Side-chain changes at a nanobody interface with a UPF0146 protein

The surface covered by this nanobody combines parts of two helices, the adjoining loops and strands, and the C-terminal tail of its target, UPF0146 protein A4E40_01169 from Methanomicrobiales. It offers exposed backbone for hydrogen bonding among aromatic and charged side chains. All structures and outcomes described here are predictions of a model, untested by experiment.

Target sequence: MAGLKHIERNIASYIAKYYHNVAEIGVGQNPETALILRDYGVKVFCTDIRPSPTIPGVRIVCDDIFAPNLELYRGLDLIYSIRPHEEMMPGLIALAREVDCDLLVYHLGFEGFQNGGELIDCGVILHRYFRGQNPSNRVF

Starting nanobody: QLQLVESGGGLVQAGGSMRLSCAASGTITNYYMGWHRQAPGKQRELVAKISDDGAFYDDSVKGRFTISRDNTKNTVYLQMNSLKVEDTAVYYCAADRNGYRSEIYWGQGTQVTVSS

Modelled complex:
């Protein structure tokens, strides 16, 4: 059981170290990263364009990344997405820029979008495609 | 403006225990509260942080340290067990309001010295 969730644990541990108020975009049916983040004390909610199962302790909101309700994202320090479809990537970058927060993405395998952004090895490879105003000194 | 005052530091033998306290000048509800430490010649590093929903620990202290909070007393604690010489540092309490753009409030620190 534990080994089957190593991707989500590695992502959540990295995020919990540096971020406090985050959203997962395109959660689908796997809220495991968000559940781990909640247990670490991170404020987290999830979005998806499609209906998702109700999960106790995690807020999941229906929202379209290409016509987002921007009030949902006000004050976030990170948006992240796990295995997003390639067509979502311009929307994720646009949202991160509008909110002025970091964007982290986990891609399936060794795939990337465009030049791949900044690579982060935290036991899995995360890609940072956008940095908010104070990305390099966020240590809380 | 939230003011933070640490107490409880001092000298302790390796293998011993110590409890730090951080008294805040106002409500700590809606704050992420944390403990950081800075050893001589080293950068300040996160030790543990806590919100209403849970806690996160640096790998170097997992299983030995426990962060807790008492919102009725506006106080945060760090219980440190199985102390090692490497835990010697100035320990700082920190508070970060919900929202990236808020200023982080820092205490003045309390010295913890672990002797062999």
């Amino acid at each position: 059981m534990a080994g089957l969730k190593h991707i989500e644990r590695n992502i959540a541990s990295y995020i919990a170290k540096y971020y406090h108020n985050v959203a997962e975009i395109g959660v689908g049916q796997n809220p495991e990263t968000a559940l781990i983040l909640r247990d670490y004390g991170v404020k987290v909610f999830c979005t998806d364009i499609r209906p998702s199962p109700t999960i106790p302790g995690v807020r999941i909101v229906c929202d379209d990344i290409f016509a987002p309700n921007l009030e949902l994202y006000r004050g976030l320090d990170l948006i992240y997405s796990i295995r997003p479809h390639e067509e979502m990537m311009p929307g994720l970058i646009a949202l991160a820029r509008e909110v002025d927060c970091d964007l982290l993405v986990y891609h399936l395998g060794f795939e990337g979008f465009q030049n791949g952004g900044e690579l982060i090895d935290c036991g899995v490879i995360l890609h940072r495609y956008f940095r908010g105003q104070n990305p390099s000194n966020r240590v809380f | 403006q939230l003011q933070l005052v640490e107490s409880g530091g001092g000298l302790v033998q390796a293998g011993g225990s110590m409890r730090l306290s951080c008294a805040a000048s106002g409500t700590i509800t809606n704050y992420y509260m944390g403990w950081h430490r800075q050893a001589p010649g080293k950068q300040r590093e996160l030790v543990a942080k806590i919100s209403d929903d849970g806690a996160f620990y640096d790998d170097s202290v997992k299983g030995r340290f426990t962060i807790s909070r008492d919102n009725t007393k506006n106080t945060v604690y760090l219980q440190m067990n199985s102390l090692k010489v490497e835990d010697t540092a100035v320990y700082y309490c920190a508070a970060d309001r919900n929202g990236y753009r808020s200023e982080i409030y820092w205490g003045q620190g309390t010295q913890v010295t672990v002797s062999s």

Numbering is sequential along each chain and follows no antibody scheme. Initially, binder residues Y32, K49 and D96 gather around target H20 and F140, while binder H36, A94 and I104 also lie against F140. Binder F56 rests on the helices. Each mutant is made from, and compared with, the best design so far, called the parent. Changes always refer to the binder.

1. Y32L/F56L replaces two aromatic residues with leucine. In CDR1, Y32 hydrogen-bonds to the backbone of target H20 and lies against H20 and F140; in CDR2, F56 covers target A16, K17 and Y40. By the model, the mutant is far less likely to bind. It has no reliable pose, perhaps because leucine cannot supply the broad face of a ring at one or both sites.

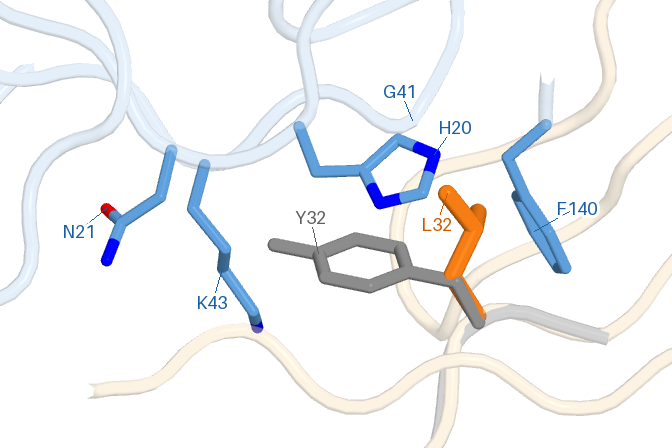
Y32L is shown near target H20, N21 and F140, with the old side chain gray, the new one orange and the target residues blue. The close-ups each come from a single predicted structure, whose polar contacts are dashed; the description keeps to bonds found in a majority of the models.

2. Y32Q/K49E alters the same tyrosine and reverses the charge of K49 in CDR2, which hydrogen-bonds to target H20 and the A16 backbone and contacts F140. Predicted binding becomes far less likely, and the model cannot place the binder with confidence. Glutamate cannot donate lysine's hydrogen bond to a backbone carbonyl, although the missing ring may matter as well.

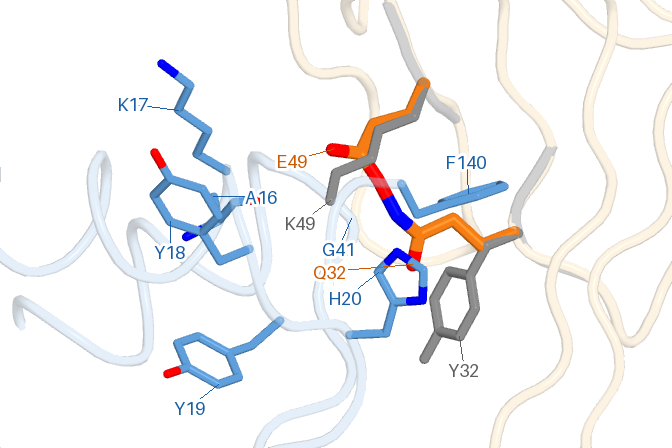
Y32Q/K49E is shown with target A16, H20 and F140.

3. Y32F/Y100P removes the hydroxyl from the tyrosine beside target H20 and replaces a CDR3 tyrosine that only grazes target G75 and L76. The model finds this mutant more likely to bind, and it becomes the parent. In a shifted pose, F32 meets target H20, G41, K43 and F140, while P100 makes little contact. Binder D96 gains a salt bridge to target K43, and binder R101 loses one to target D100. The tyrosine's hydrogen bond appears dispensable, but the gain could also come from proline restraining the loop.

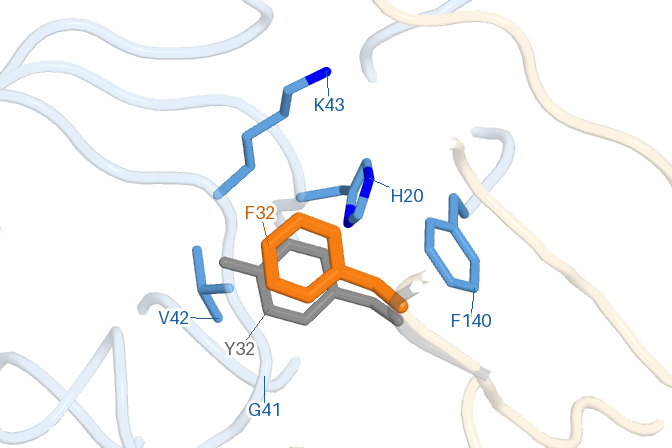
Y32F is shown among target H20, G41, K43 and F140.

4. F56D/R101E introduces two acids. F56 lies across target S13, A16, K17 and Y40, and R101 bonds through its backbone to target K43 while sitting near the like charge of target R74. The mutant is far less likely to bind, by the model. No dependable pose emerges; the cost of placing a carboxylate on the helical patch plausibly outweighs any relief of repulsion.

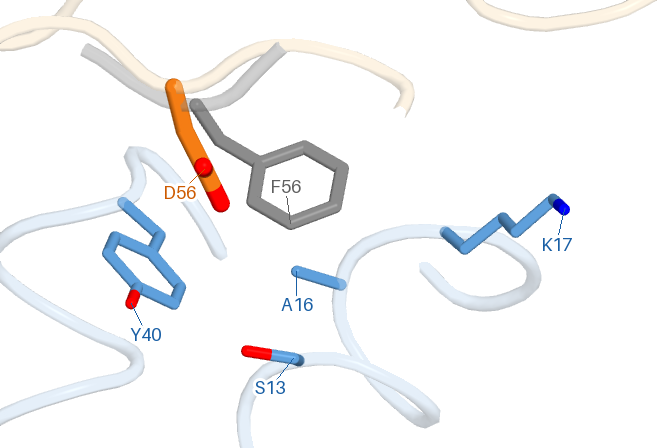
F56D is shown beside target S13, A16, K17 and Y40.

5. N98G/I104V shortens two CDR3 residues: N98 has no steady target contact, and I104 leans on target F140. Binding is predicted to be more likely, so both changes are carried forward. The pose shifts again, with V104 still on F140 and G98 skimming target N21. Binder F32 now reaches N21, and binder K49 regains a hydrogen bond to target H20. Smaller side chains may let the loop settle better, though neither change is tested alone.

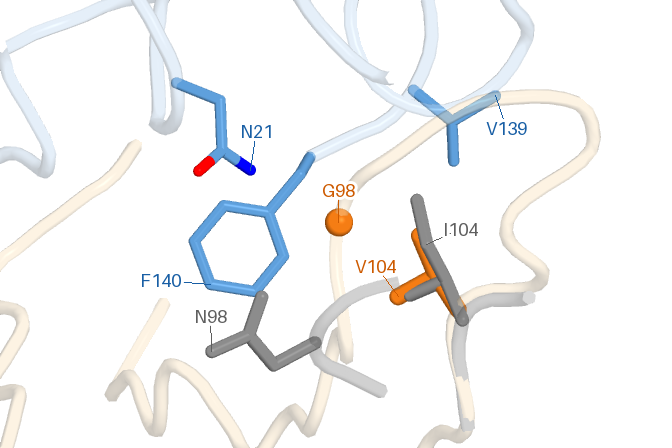
N98G/I104V is shown with target N21, V139 and F140.

6. K49E/G98Y changes the lysine that now bonds to target H20 and the A16 and Y19 backbones, along with the glycine beside target N21. The model rates binding far less likely and settles on no pose. Both mutants containing K49E fare badly, which suggests a need for a hydrogen-bond donor there, but tyrosine could also crowd CDR3.

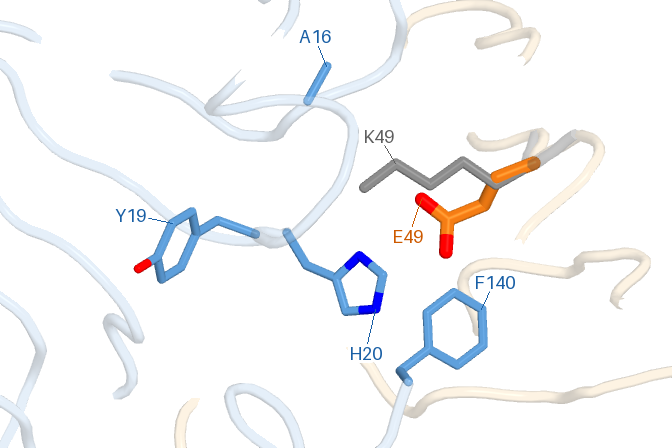
K49E is shown near target A16, Y19, H20 and F140.

7. G54L/A95Y/G99H enlarges three residues that make only glancing contact: G54 with target D39 to G41, A95 with target F140, and G99 with target N21, G75 and N134. This mutant is computed to be far less likely to bind. Its placement is uncertain, so contacts offer no explanation; added bulk or lost glycine flexibility may be responsible.

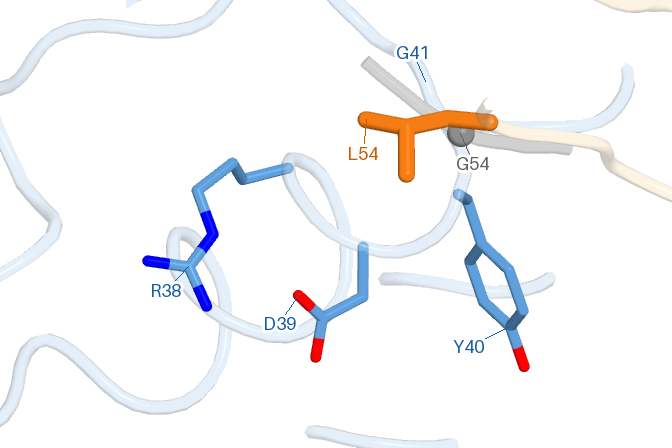
G54L is shown alongside target R38, D39, Y40 and G41.

8. S51R/D53Y changes two CDR2 residues. S51 hydrogen-bonds to the backbone of target G41, and D53 brushes target R38, D39 and G41. By the model, the result is less likely to bind than the parent. R51 still touches G41 but lacks the hydrogen bond and brings positive charge near target K43, while Y53 finds no steady partner. The lost bond and the repulsion probably both contribute.

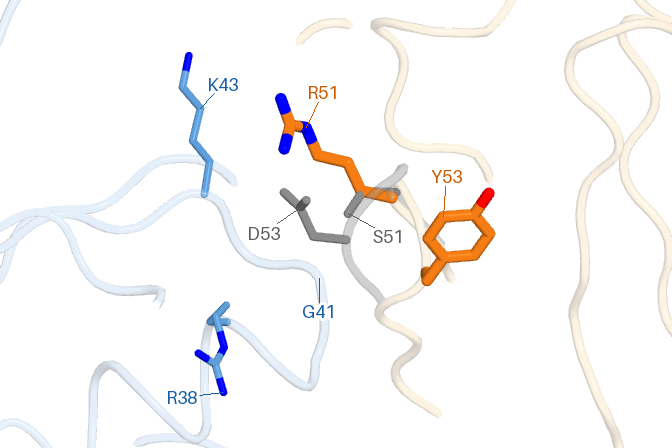
S51R/D53Y is shown with target R38, G41 and K43.

9. F32S/G54I/F56Y removes the ring lying on target H20, N21 and K43, enlarges the glycine near target G41, and adds a hydroxyl to the ring on the helices. Binding becomes far less likely in the model, which yields no trustworthy complex. Lost packing at binder position 32 is a reasonable explanation, but the three effects cannot be separated.

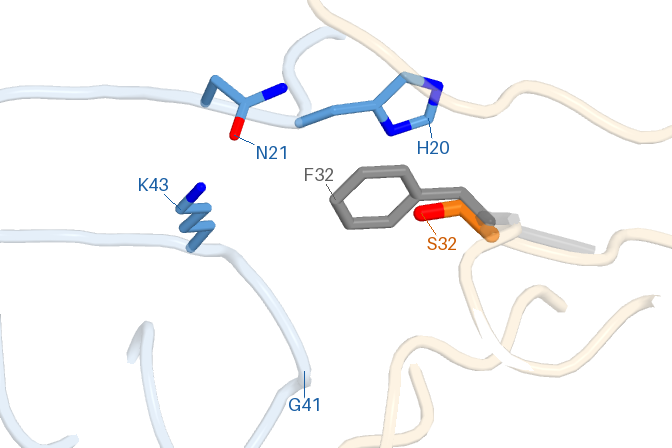
F32S is shown beside target H20, N21, G41 and K43.

10. F56M/D96Q replaces the ring on the helices and the CDR3 aspartate that hydrogen-bonds to target H20 and contacts H20 and F140. The prediction is a mutant far less likely to bind, with no well-defined pose. Both new side chains are flexible and may fit their sites less precisely.

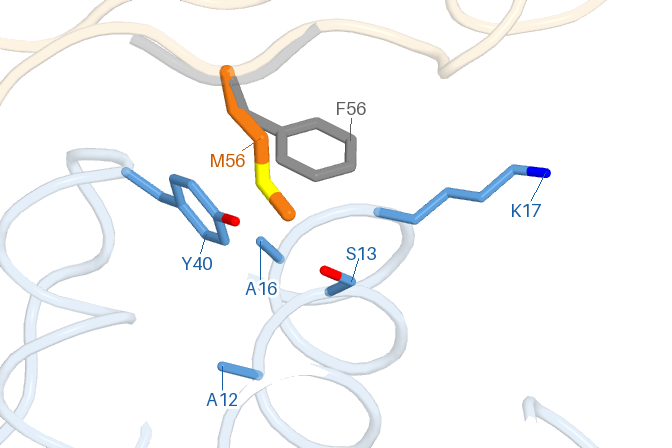
F56M is shown against target S13, A16, K17 and Y40.

11. F32Y/G54L/D96S restores the hydroxyl to the ring on target H20, N21 and K43, enlarges the glycine near target G41, and shortens the aspartate bonded to H20. The model judges binding far less likely. Y32 recovers its bond to the H20 backbone and L54 touches G41, but S96 retains only target F140. Binder K49 and S51 also lose their hydrogen bonds to H20 and G41, respectively, so the new contacts seem to come at the expense of more useful ones.

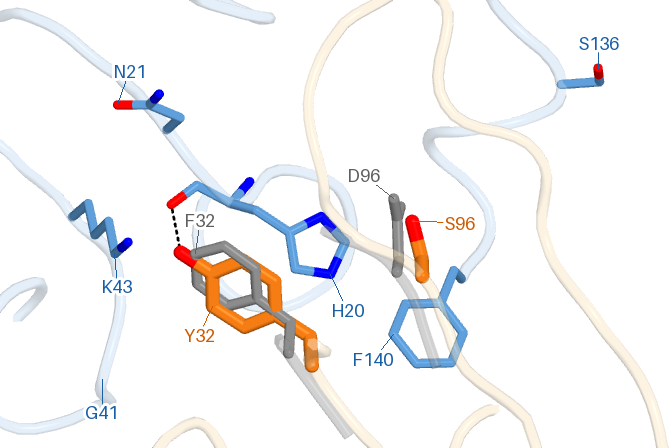
F32Y/D96S is shown near target H20, N21, K43 and F140.

12. F56H/D96F puts a smaller, polar ring in place of the one covering target A16, K17 and Y40, and a large ring in place of the aspartate against target H20 and F140. This pair leaves the design far less likely to bind, by the model. No convincing pose is found; histidine may pack poorly on the helices, or phenylalanine may overfill the space beside H20.

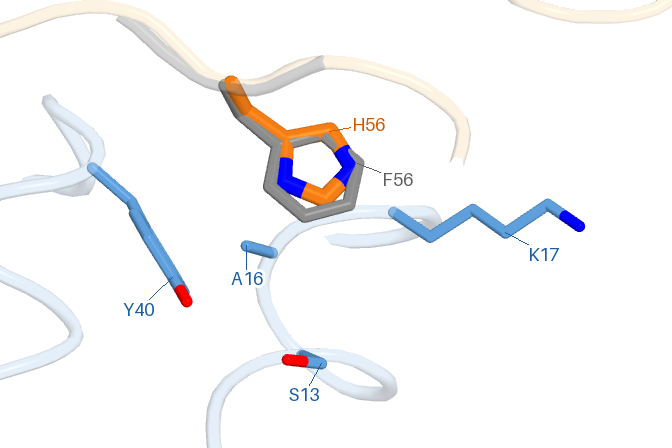
F56H is shown with target S13, A16, K17 and Y40.

13. D53T/D96T/R97K changes the aspartate bonded to target H20 and two lightly engaged residues, D53 near target R38 and R97 near target N21. The model finds the mutant far more likely to bind, and it becomes the parent. T53 rests on R38 and hydrogen-bonds to its backbone, T96 fits against target H20 and F140, and the K97 backbone bonds to N21. Binder A55 also gains a backbone-to-backbone bond with target D39. Threonine may help by offering a compact packing surface without a charge to desolvate, although the credit belongs to the three changes together.

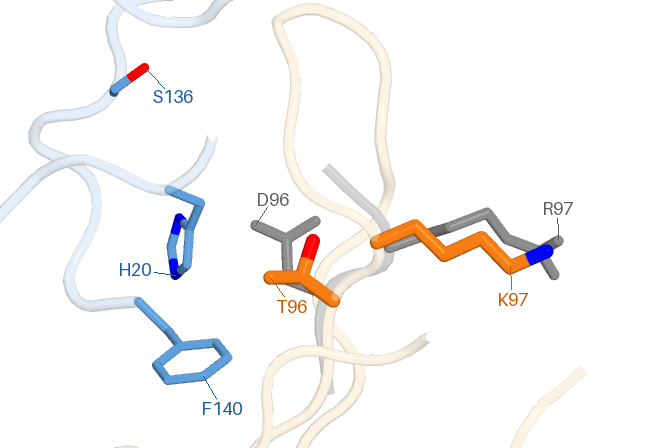
D96T/R97K is shown with target H20, S136 and F140.

14. A55K/F56P replaces the alanine newly bonded to target D39 and the ring spanning target S13, A16, K17 and Y40. Modelled binding is far less likely. K55 lies against target Y40 and G41 without the backbone bond, P56 scarcely reaches Y40, and binder S51 loses its bond to G41. Binder Y57 moves onto A16 and K17, and binder D52 pairs with target K43, but these gains apparently cannot replace the parent's CDR2 contacts.

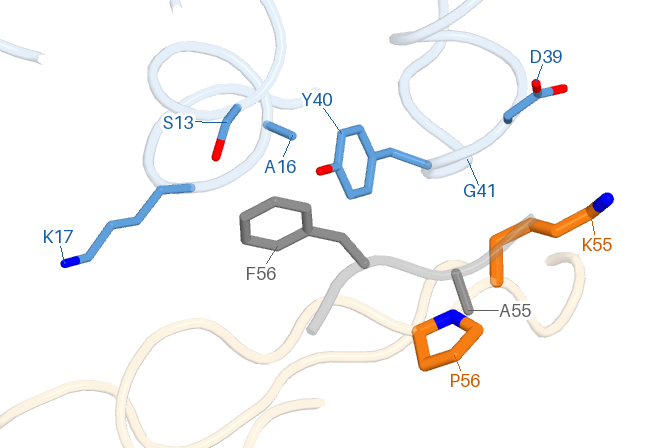
A55K/F56P is shown beside target A16, K17, D39, Y40 and G41.

15. F32Y/G98N returns two positions to their starting residues. In the parent, F32 contacts target H20 and N21, and G98 lightly touches both, as well as target D77. The mutant is far less likely to bind, according to the model. Y32 again bonds to the H20 backbone and N98 meets H20 and N21, yet binder T96 loses H20 and framework L46 loses target K17. The larger residues may displace T96, although the contacts only partly explain so large a decline.

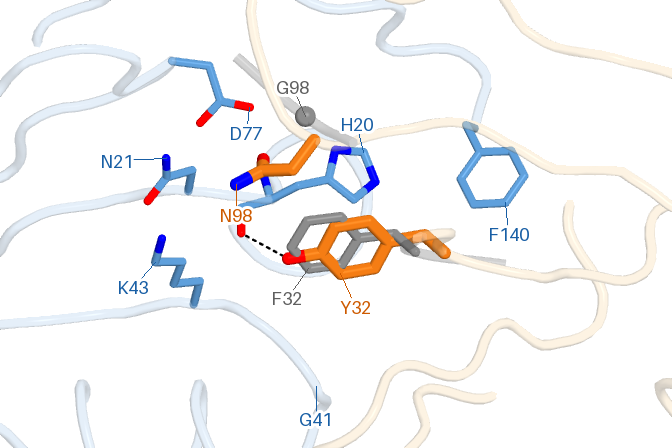
F32Y/G98N is shown among target H20, N21, D77 and F140.

16. S51T/R101H adds a methyl group to the serine bonded to target G41 and replaces an arginine that now just reaches target N134. By the model, binding is less likely. T51 keeps the backbone bond, and H101 contacts and hydrogen-bonds to N134. However, binder F32, L46 and T96 lose their packing against target N21, K17 and H20, respectively, suggesting that a gain at the edge disturbs the central fit.

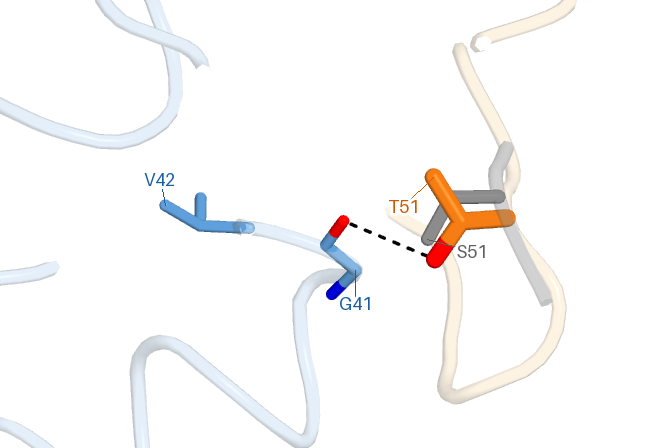
S51T is shown next to target G41 and V42.

The best design overall is mutant 13, which carries Y32F/D53T/D96T/R97K/N98G/Y100P/I104V. By the model, it is far more likely to bind than the starting nanobody, and its interface is predicted with confidence.

Final nanobody: QLQLVESGGGLVQAGGSMRLSCAASGTITNYFMGWHRQAPGKQRELVAKISDTGAFYDDSVKGRFTISRDNTKNTVYLQMNSLKVEDTAVYYCAATKGGPRSEVYWGQGTQVTVSS

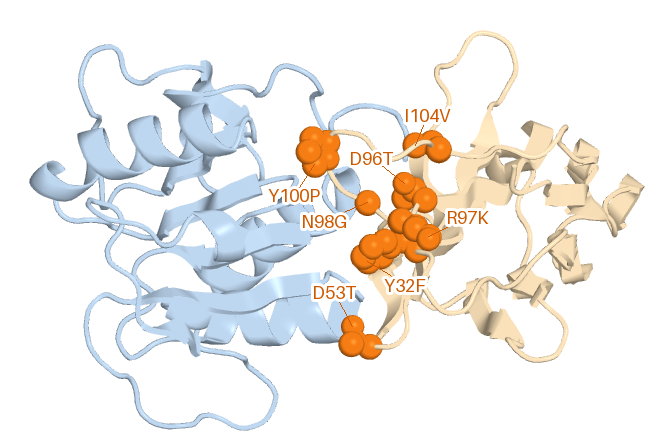
The whole final complex is shown with the target pale blue, the binder pale orange and the side chains that differ from the start as orange spheres.

The predictions favor a binder that fits closely around target H20 and F140, using phenylalanine at position 32, lysine at 49, threonine at 96 and valine at 104, supported by the unchanged binder residues H36 and A94. On the helices they favor phenylalanine at binder position 56, with serine at 51, threonine at 53 and the backbone of 55 hydrogen-bonding to the target backbone between R38 and G41. In CDR3, the preferred loop also carries lysine at 97, glycine at 98 and proline at 100.

The predictions disfavor acids at binder positions 49 and 56, other replacements for the ring at 56, and added bulk at 51, 54 or 98. They also disfavor tyrosine or a nonaromatic residue at 32, and serine, glutamine or phenylalanine at 96. Because every mutant combines changes, these preferences are inferences from recurring patterns and shared outcomes. Taken together, they suggest that a new hydrogen bond is worth little on this surface if it costs the packing around target H20 or along the helices.